# Side-chain changes at a nanobody interface with a bacterial YbjN domain-containing protein

The starting design was a 124-residue nanobody (VHH) modelled against a bacterial YbjN domain-containing protein, where it lay across several strands and their adjoining loops. Structures and effects alike were computed, by comparing predicted interfaces, rather than measured.

Target sequence: MLTFQRRVLIIVMNRFSRGESLMRGGKTLLGLFEDFLREQNWEWERVEGHNALRFAFKGDNGSWLCFVAAREEENQIVFYSVLEENVPEHKRIAMAELLTRANYGLVFGNFEMDFEDGELRFKTSLDGGDGEISPESIKPLLFGNILVMDKYLPGVHSLLHTDIAPKDALKLVETDENNEY

Starting nanobody: QVQLVESGGGLVQAGGSLRLSCAASRRASDINVMAWFRQAPGKEREFVAKIKTLTGRTTYGDSVKGRFTISRDNAEYLVYLQMDSLKPEDTAVYYCAAAKRDPSVSRVSDYDYWGQGTQVTVSS

Folding the sequences together gives this model.
Amino acid sequence: MLTFQRRVLIIVMNRFSRGESLMRGGKTLLGLFEDFLREQNWEWERVEGHNALRFAFKGDNGSWLCFVAAREEENQIVFYSVLEENVPEHKRIAMAELLTRANYGLVFGNFEMDFEDGELRFKTSLDGGDGEISPESIKPLLFGNILVMDKYLPGVHSLLHTDIAPKDALKLVETDENNEY
Amino acid sequence: QVQLVESGGGLVQAGGSLRLSCAASRRASDINVMAWFRQAPGKEREFVAKIKTLTGRTTYGDSVKGRFTISRDNAEYLVYLQMDSLKPEDTAVYYCAAAKRDPSVSRVSDYDYWGQGTQVTVSS
Repeated sequence: MLTFQRRVLIIVMNRFSRGESLMRGGKTLLGLFEDFLREQNWEWERVEGHNALRFAFKGDNGSWLCFVAAREEENQIVFYSVLEENVPEHKRIAMAELLTRANYGLVFGNFEMDFEDGELRFKTSLDGGDGEISPESIKPLLFGNILVMDKYLPGVHSLLHTDIAPKDALKLVETDENNEY
Repeated sequence: QVQLVESGGGLVQAGGSLRLSCAASRRASDINVMAWFRQAPGKEREFVAKIKTLTGRTTYGDSVKGRFTISRDNAEYLVYLQMDSLKPEDTAVYYCAAAKRDPSVSRVSDYDYWGQGTQVTVSS
């Protein structure tokens, strides 16, 4: 409750405080992300016509495309890990259950799926409100995303390619953390 | 406010091709989806195609799949609809639409901006 109300207030205040400056106080939000990627020795591309970046990521459990979109005037930045294949129509209800169960209890980020085309993605975001988004926030925005996408990818793939039930697909990826004994 | 202007409509023989264009009046970085709809006389507005502007993913209505192609020139804020193998049943007013968030293809009310439409007539 308080978190949502603070974010709404901050968004409104930012819109009132927007000035004539294109780049207030220094580096853009997208520039902060570019700096972080450069420090990691990762390659990326700017997306033409958007204030956004894209790059490929290879995790332990598969590969996917990542996108970063910056809303500079709103002081917001969003990171997406996007599954390469679309969820076929007949799997979308079962996938919605899997994703809803996976989301429950996540502190940061959420899975989403477009029911019209089957696009599946994991989203993390920051709203800086009246303050500056610090460079220190880029690391958890990115790694809090790609690590969760990679963790759940085997469950997503099992549901796509077999008749496994959503609960059982989820157990494939959450039970592994409990198998240290 | 974003204004959308369609062009490229006209009269074409069955089996022919047309390319529709939609231009935005200014840059709108918060537009995430561009789409084409069509409306024949006496019918409801029908989804034709959409493109997600960030990822480039496209979706087509069943009646046009394989014949129509939506594309975008991100640098110029232009969206195109290439219409091939046209049939008389493709005759309609074609509308460009845009949305700030990813809308349902069946919900006209989810689109924030609309063009005035351009007539396409396919003769036998």

Numbering is sequential along each chain and follows no antibody scheme. Of the binder's three complementarity-determining regions (CDRs), CDR2 supplied most of the interface. Its Lys52 formed salt bridges with an acidic patch made of target Asp114, Asp117 and Glu119, and its Lys50 also paired with Asp114. Binder Arg57 paired with target Glu119 and hydrogen-bonded to the loop carrying Leu83, Glu84 and Asn86.

Nearby, binder Leu54 rested against target Val47, His50, Phe67 and Tyr80, and binder Thr55 against Phe67. Binder Thr53, with the framework residues Arg72 and Asn74, engaged the target loop running from Glu48 to His50. CDR3 contributed less: its Val105 lay against target Glu116, and its Asp102 sat close to the like charges of the acidic patch. Each mutant was built on, and compared with, the best design up to that point, termed the baseline.

## CDR3 and CDR1 around target Arg71 and His50

The change p.Arg101Glu was predicted to be neutral. Binder Arg101, in CDR3, had no consistent partner, whereas the glutamate formed a salt bridge with target Arg71. Elsewhere, binder Thr59 replaced Val105 against target Glu116, and binder Leu54 lost its packing with target Tyr80. These shifts may have offset the new charge pair, and the starting design remained the baseline.

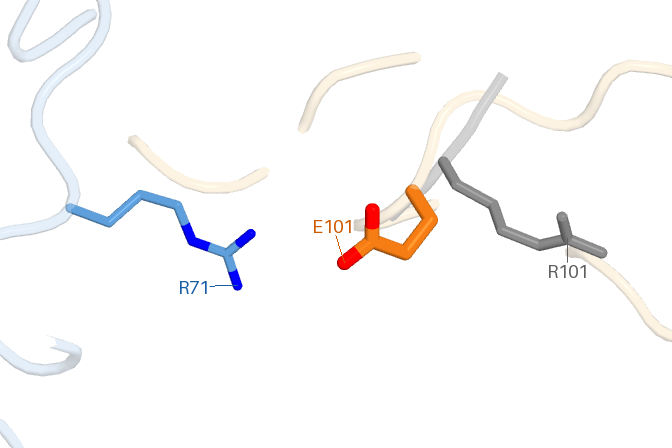
Binder p.Arg101Glu beside target Arg71, with the old side chain in gray, the new one in orange and the target in blue. Only one of the repeated predictions is pictured each time, with dashes for its possible hydrogen bonds; the text counts only contacts that most of the models share.

With p.Ile31Val/p.Arg101Glu/p.Val105Leu, predicted affinity increased. Binder Glu101 again paired with target Arg71. In CDR1, Val31 only grazed target His50, as the isoleucine had, while binder Leu105 met target Glu116 more lightly than the valine. Binder Thr53 and Tyr77 gained packing against target His50 and Gly49, respectively, and binder Lys52 lost its packing with target Glu119 but kept the salt bridge. Since Glu101 alone had been neutral, the other changes probably mattered, perhaps by settling the binder against the His50 loop, although their contributions could not be separated. All three entered the baseline.

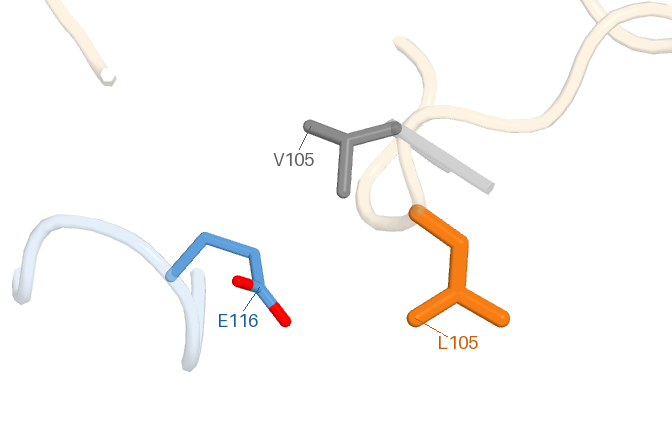
Binder p.Val105Leu near target Glu116, with the earlier binder superimposed on the new pose.

Predicted affinity was essentially unchanged by p.Tyr111Phe. Neither aromatic ring at this CDR3 position made lasting contact with the target, so removal of the hydroxyl presumably took nothing from the interface. Tyr111 was retained.

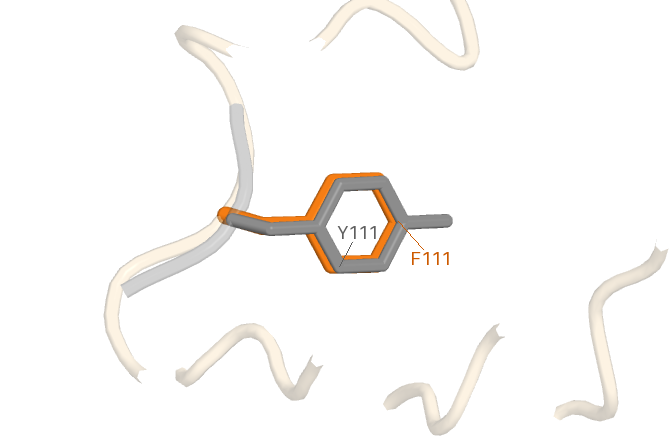
Binder p.Tyr111Phe, with no target residue near enough to be drawn.

The mutant p.Asn32Tyr gave neither a predicted gain nor a predicted loss. Binder Asn32, in CDR1, had only brushed target Arg71, while the larger tyrosine packed against target His50. Binder Asp30 also ceased to lie near the like charge of target Glu74. Both differences looked favorable, so the contacts did not explain the lack of benefit. The change was not adopted.

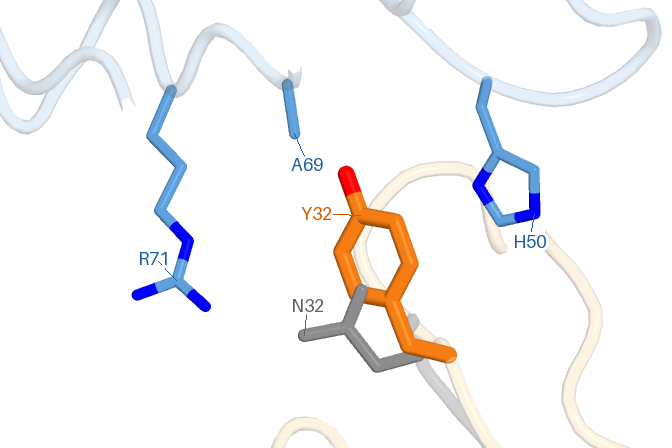
Binder p.Asn32Tyr among target His50, Ala69 and Arg71.

## CDR2 at the acidic patch and the His50 loop

The change p.Lys52Val was predicted to be strongly deleterious and was discarded. Binder Lys52 had placed a positive charge among target Asp114, Asp117 and Glu119. Valine has neither the reach nor the charge to do this, and probably left the clustered carboxylates poorly compensated. The mutant could not be placed reliably on the target, so this explanation rested on the baseline contacts alone.

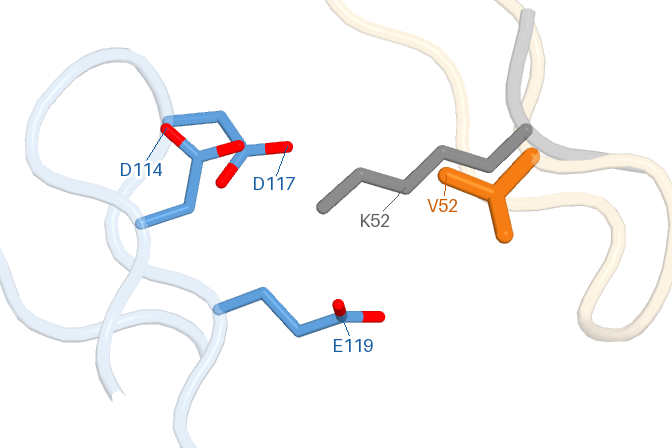
Binder p.Lys52Val with target Asp114, Asp117 and Glu119.

A large predicted loss followed p.Ala28Val/p.Asp30Leu/p.Arg57Tyr. In the baseline, binder Ala28 had no regular partner, and binder Asp30 merely sat near target Glu74. Binder Arg57, by contrast, hydrogen-bonded to target Asn86 and the backbone of Leu83 and Glu84, formed a salt bridge with Glu119, and packed against Asn86 and Glu119. Its replacement was the likeliest cause, but the combined changes could not establish this, and no dependable binding geometry emerged. None was kept.

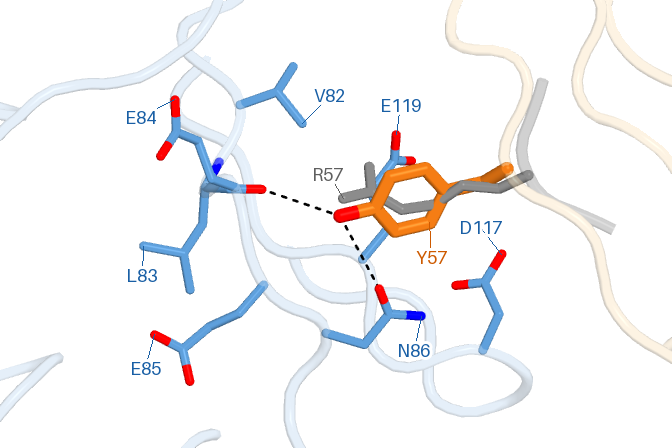
The p.Arg57Tyr change of the combined mutant, with target Val82 to Asn86, Asp117 and Glu119.

When p.Arg57Tyr was made alone, predicted affinity again decreased sharply. The binder's position became uncertain, showing that this change was sufficient for a loss like the preceding one. The guanidinium group of arginine can donate hydrogen bonds in several directions while pairing with a carboxylate. Tyrosine, uncharged and with a single hydroxyl, presumably could not link the target's Leu83 to Asn86 loop with Glu119 in the same way. Arg57 stayed in the baseline.

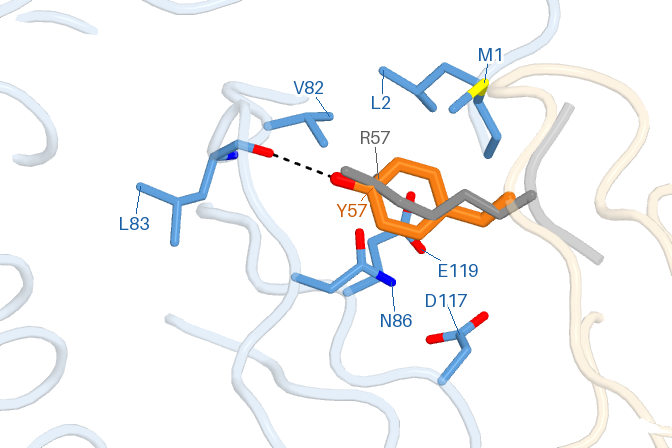
Binder p.Arg57Tyr alone, with target residues including Val82, Leu83, Asn86, Asp117 and Glu119.

The change p.Thr53Ile was predicted to be beneficial and was carried forward. Both the old and the new binder residue packed against target His50. Isoleucine keeps the branched shape of threonine but replaces its hydroxyl with a larger nonpolar group, which may have fitted the histidine ring better. Binder Asp102 also no longer lay near target Asp114, possibly easing repulsion between the two acids.

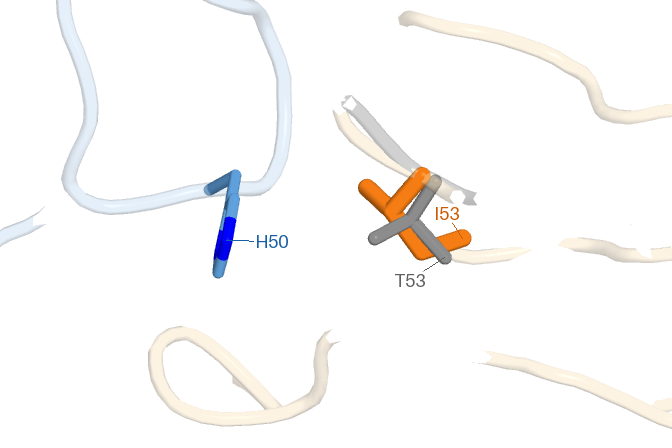
Binder p.Thr53Ile next to target His50.

## CDR3 along the charged margins

The pair p.Ala28Ser/p.Asp102Ser was predicted to be harmless but brought no advantage, and the baseline stood. Binder residue 28 skimmed target Gly49 in either form. Binder Asp102 had occupied a mixed environment, paired with target Arg121 yet close to target Glu119, whereas serine made no persistent contact. Removing an attraction and a repulsion together may have left the balance unaltered, even though binder Arg57 gained packing against target Asn86.

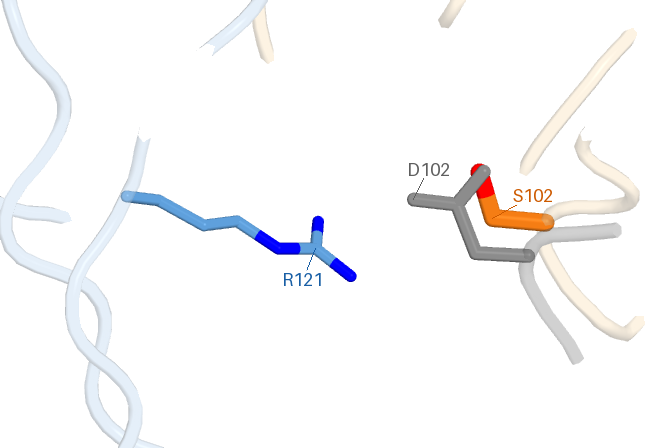
Binder p.Asp102Ser near target Arg121.

For p.Ser104Tyr, predicted affinity decreased. Binder Ser104 had been in light contact with target Asp114, Phe115 and Glu116, and the tyrosine kept only faint contact with Asp114 and Glu116. A bulky ring may have been hard to accommodate beside these acids, but the contacts offered no clear cause. Serine was retained.

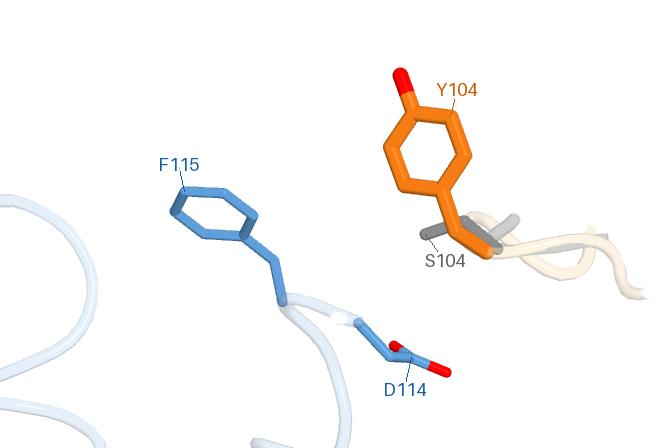
Binder p.Ser104Tyr beside target Asp114 and Phe115.

The combination p.Asp30Leu/p.Glu101Gln/p.Leu105Asn was predicted to be harmful and was set aside. Binder Gln101 preserved the shape of glutamate without its charge, and the salt bridge with target Arg71 dwindled to a marginal contact. Binder Leu30 lost the aspartate's slight contact with target His50, while binder Asn105 brushed target Glu116 much as leucine had. New packing of binder Ser29 against target His50, and of binder Arg57 against target Asn86, did not compensate. The lost charge pair was a plausible cause, but it was not isolated here, and introducing Glu101 alone had earlier been neutral.

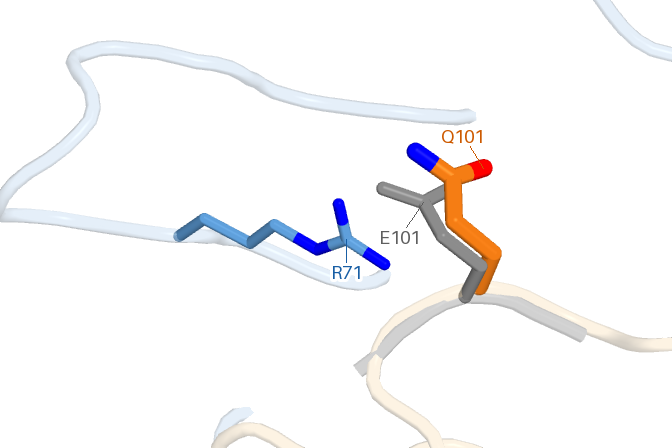
Binder p.Glu101Gln facing target Arg71.

The mutant p.Val31Ser/p.Lys52Tyr/p.Ser104Tyr produced a large predicted loss and was rejected. No reliable arrangement of the complex was obtained. In the baseline, binder Val31 made a backbone hydrogen bond to target His50, binder Lys52 paired with the acidic patch, and binder Ser104 lay at its edge. Removal of the lysine's charge probably dominated, since valine at that position had been similarly damaging. However, Tyr104 had carried a predicted cost of its own, and the effect of Ser31 was unresolved.

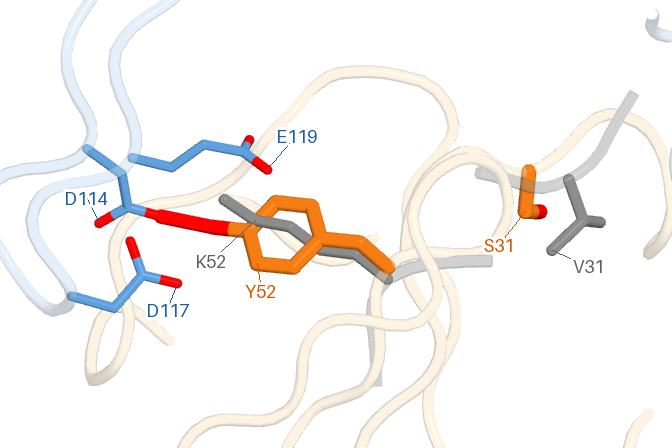
Binder p.Lys52Tyr and p.Val31Ser, with target Asp114, Asp117 and Glu119.

After p.Lys100Thr, predicted affinity stayed about the same. Binder Lys100 had formed a salt bridge with Glu74 on a target helix, whereas the shorter threonine only just reached target Arg71. Binder Arg57 again gained packing against target Asn86. This salt bridge therefore appeared dispensable, unlike those of binder Lys52, although the baseline kept Lys100.

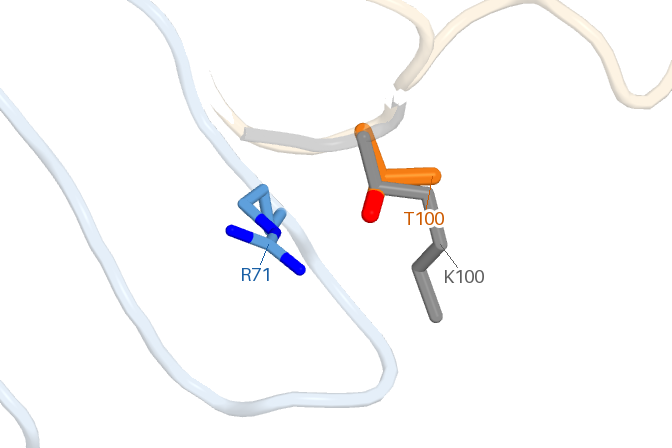
Binder p.Lys100Thr near target Arg71, with the earlier binder overlaid on the new pose.

## The nonpolar face of the target strands

Together, p.Asn32Phe/p.Asp102Pro gave a predicted gain, and both joined the baseline. Binder Asn32 had by then been hydrogen-bonded to target His50. Phenylalanine instead packed against target His50, Ala52 and Ala69, where the small alanine side chains plausibly left room for a ring. Binder Pro102 made no stable contact, giving up both the pairing with target Arg121 and the proximity to target Glu119.

The surrounding contacts also shifted. Binder Ser29 packed against target His50 as binder Leu54 withdrew from it, binder Arg57 packed against target Asn86, and binder Tyr77 hydrogen-bonded to the backbone of target Gly49. Burial of Phe32 was an attractive explanation, given that the more polar Tyr32 had packed only against His50 in an earlier baseline. Proline may also have stiffened CDR3, however, and neither change was tested alone.

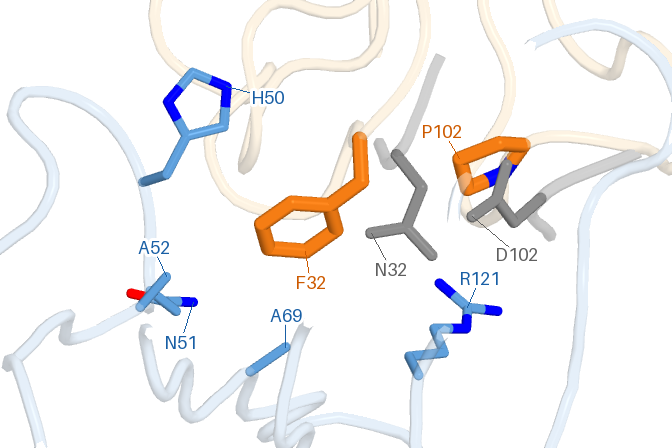
Binder p.Asn32Phe and p.Asp102Pro, with target His50, Asn51, Ala52, Ala69 and Arg121.

The change p.Leu54Ile was predicted to be deleterious. Binder Leu54 had lain against target Phe67 and Tyr80. Isoleucine kept Phe67 but exchanged Tyr80 for target Val47, and made a backbone hydrogen bond to target Arg54. Binder Thr55 lost its packing with target Phe67, while binder Lys50 gained a salt bridge with target Asp114. Branching closer to the backbone probably disturbed the fit of CDR2 over the aromatic rings by more than the new contacts could repay. Leucine was retained.

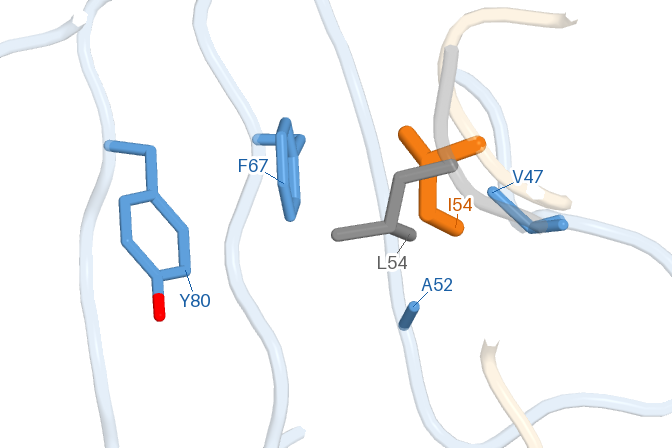
Binder p.Leu54Ile among target Val47, Ala52, Phe67 and Tyr80.

## The interface as a whole

The best design overall carried p.Ile31Val/p.Asn32Phe/p.Thr53Ile/p.Arg101Glu/p.Asp102Pro/p.Val105Leu. It showed a large predicted gain over the starting nanobody, although its interface was modelled with only moderate confidence.

Final nanobody: QVQLVESGGGLVQAGGSLRLSCAASRRASDVFVMAWFRQAPGKEREFVAKIKILTGRTTYGDSVKGRFTISRDNAEYLVYLQMDSLKPEDTAVYYCAAAKEPPSLSRVSDYDYWGQGTQVTVSS

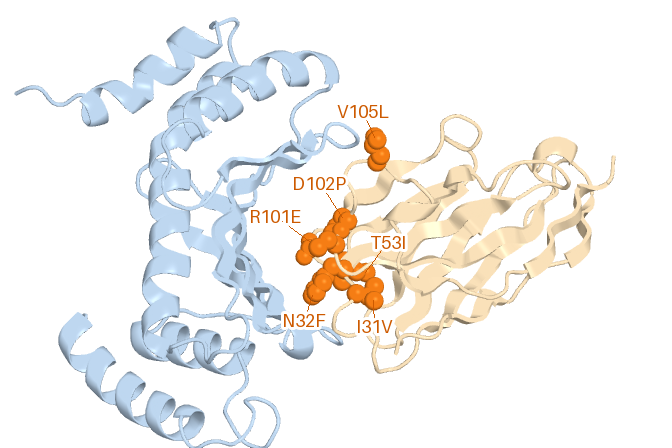
The whole final complex, with the target in pale blue, the binder in pale orange and side chains that differ from the start as orange spheres.

Above all, the predictions favored long, positively charged side chains at binder positions 52 and 57: lysine facing target Asp114, Asp117 and Glu119, and arginine joining Glu119 to the Leu83 to Asn86 loop. Beside these, they favored well-fitted nonpolar residues, namely binder Leu54 on target Phe67 and Tyr80, and binder Ile53 on target His50. Binder Phe32 over the target's strand alanines and binder Glu101 opposite target Arg71 were favored as parts of combinations, the former with Pro102 and the latter with Val31 and Leu105.

Binder positions 28, 100, 102 and 111 appeared more tolerant. The predictions argued against removing the charge at binder position 52 or 57, moving the side-chain branch at 54, or placing a bulky ring at 104.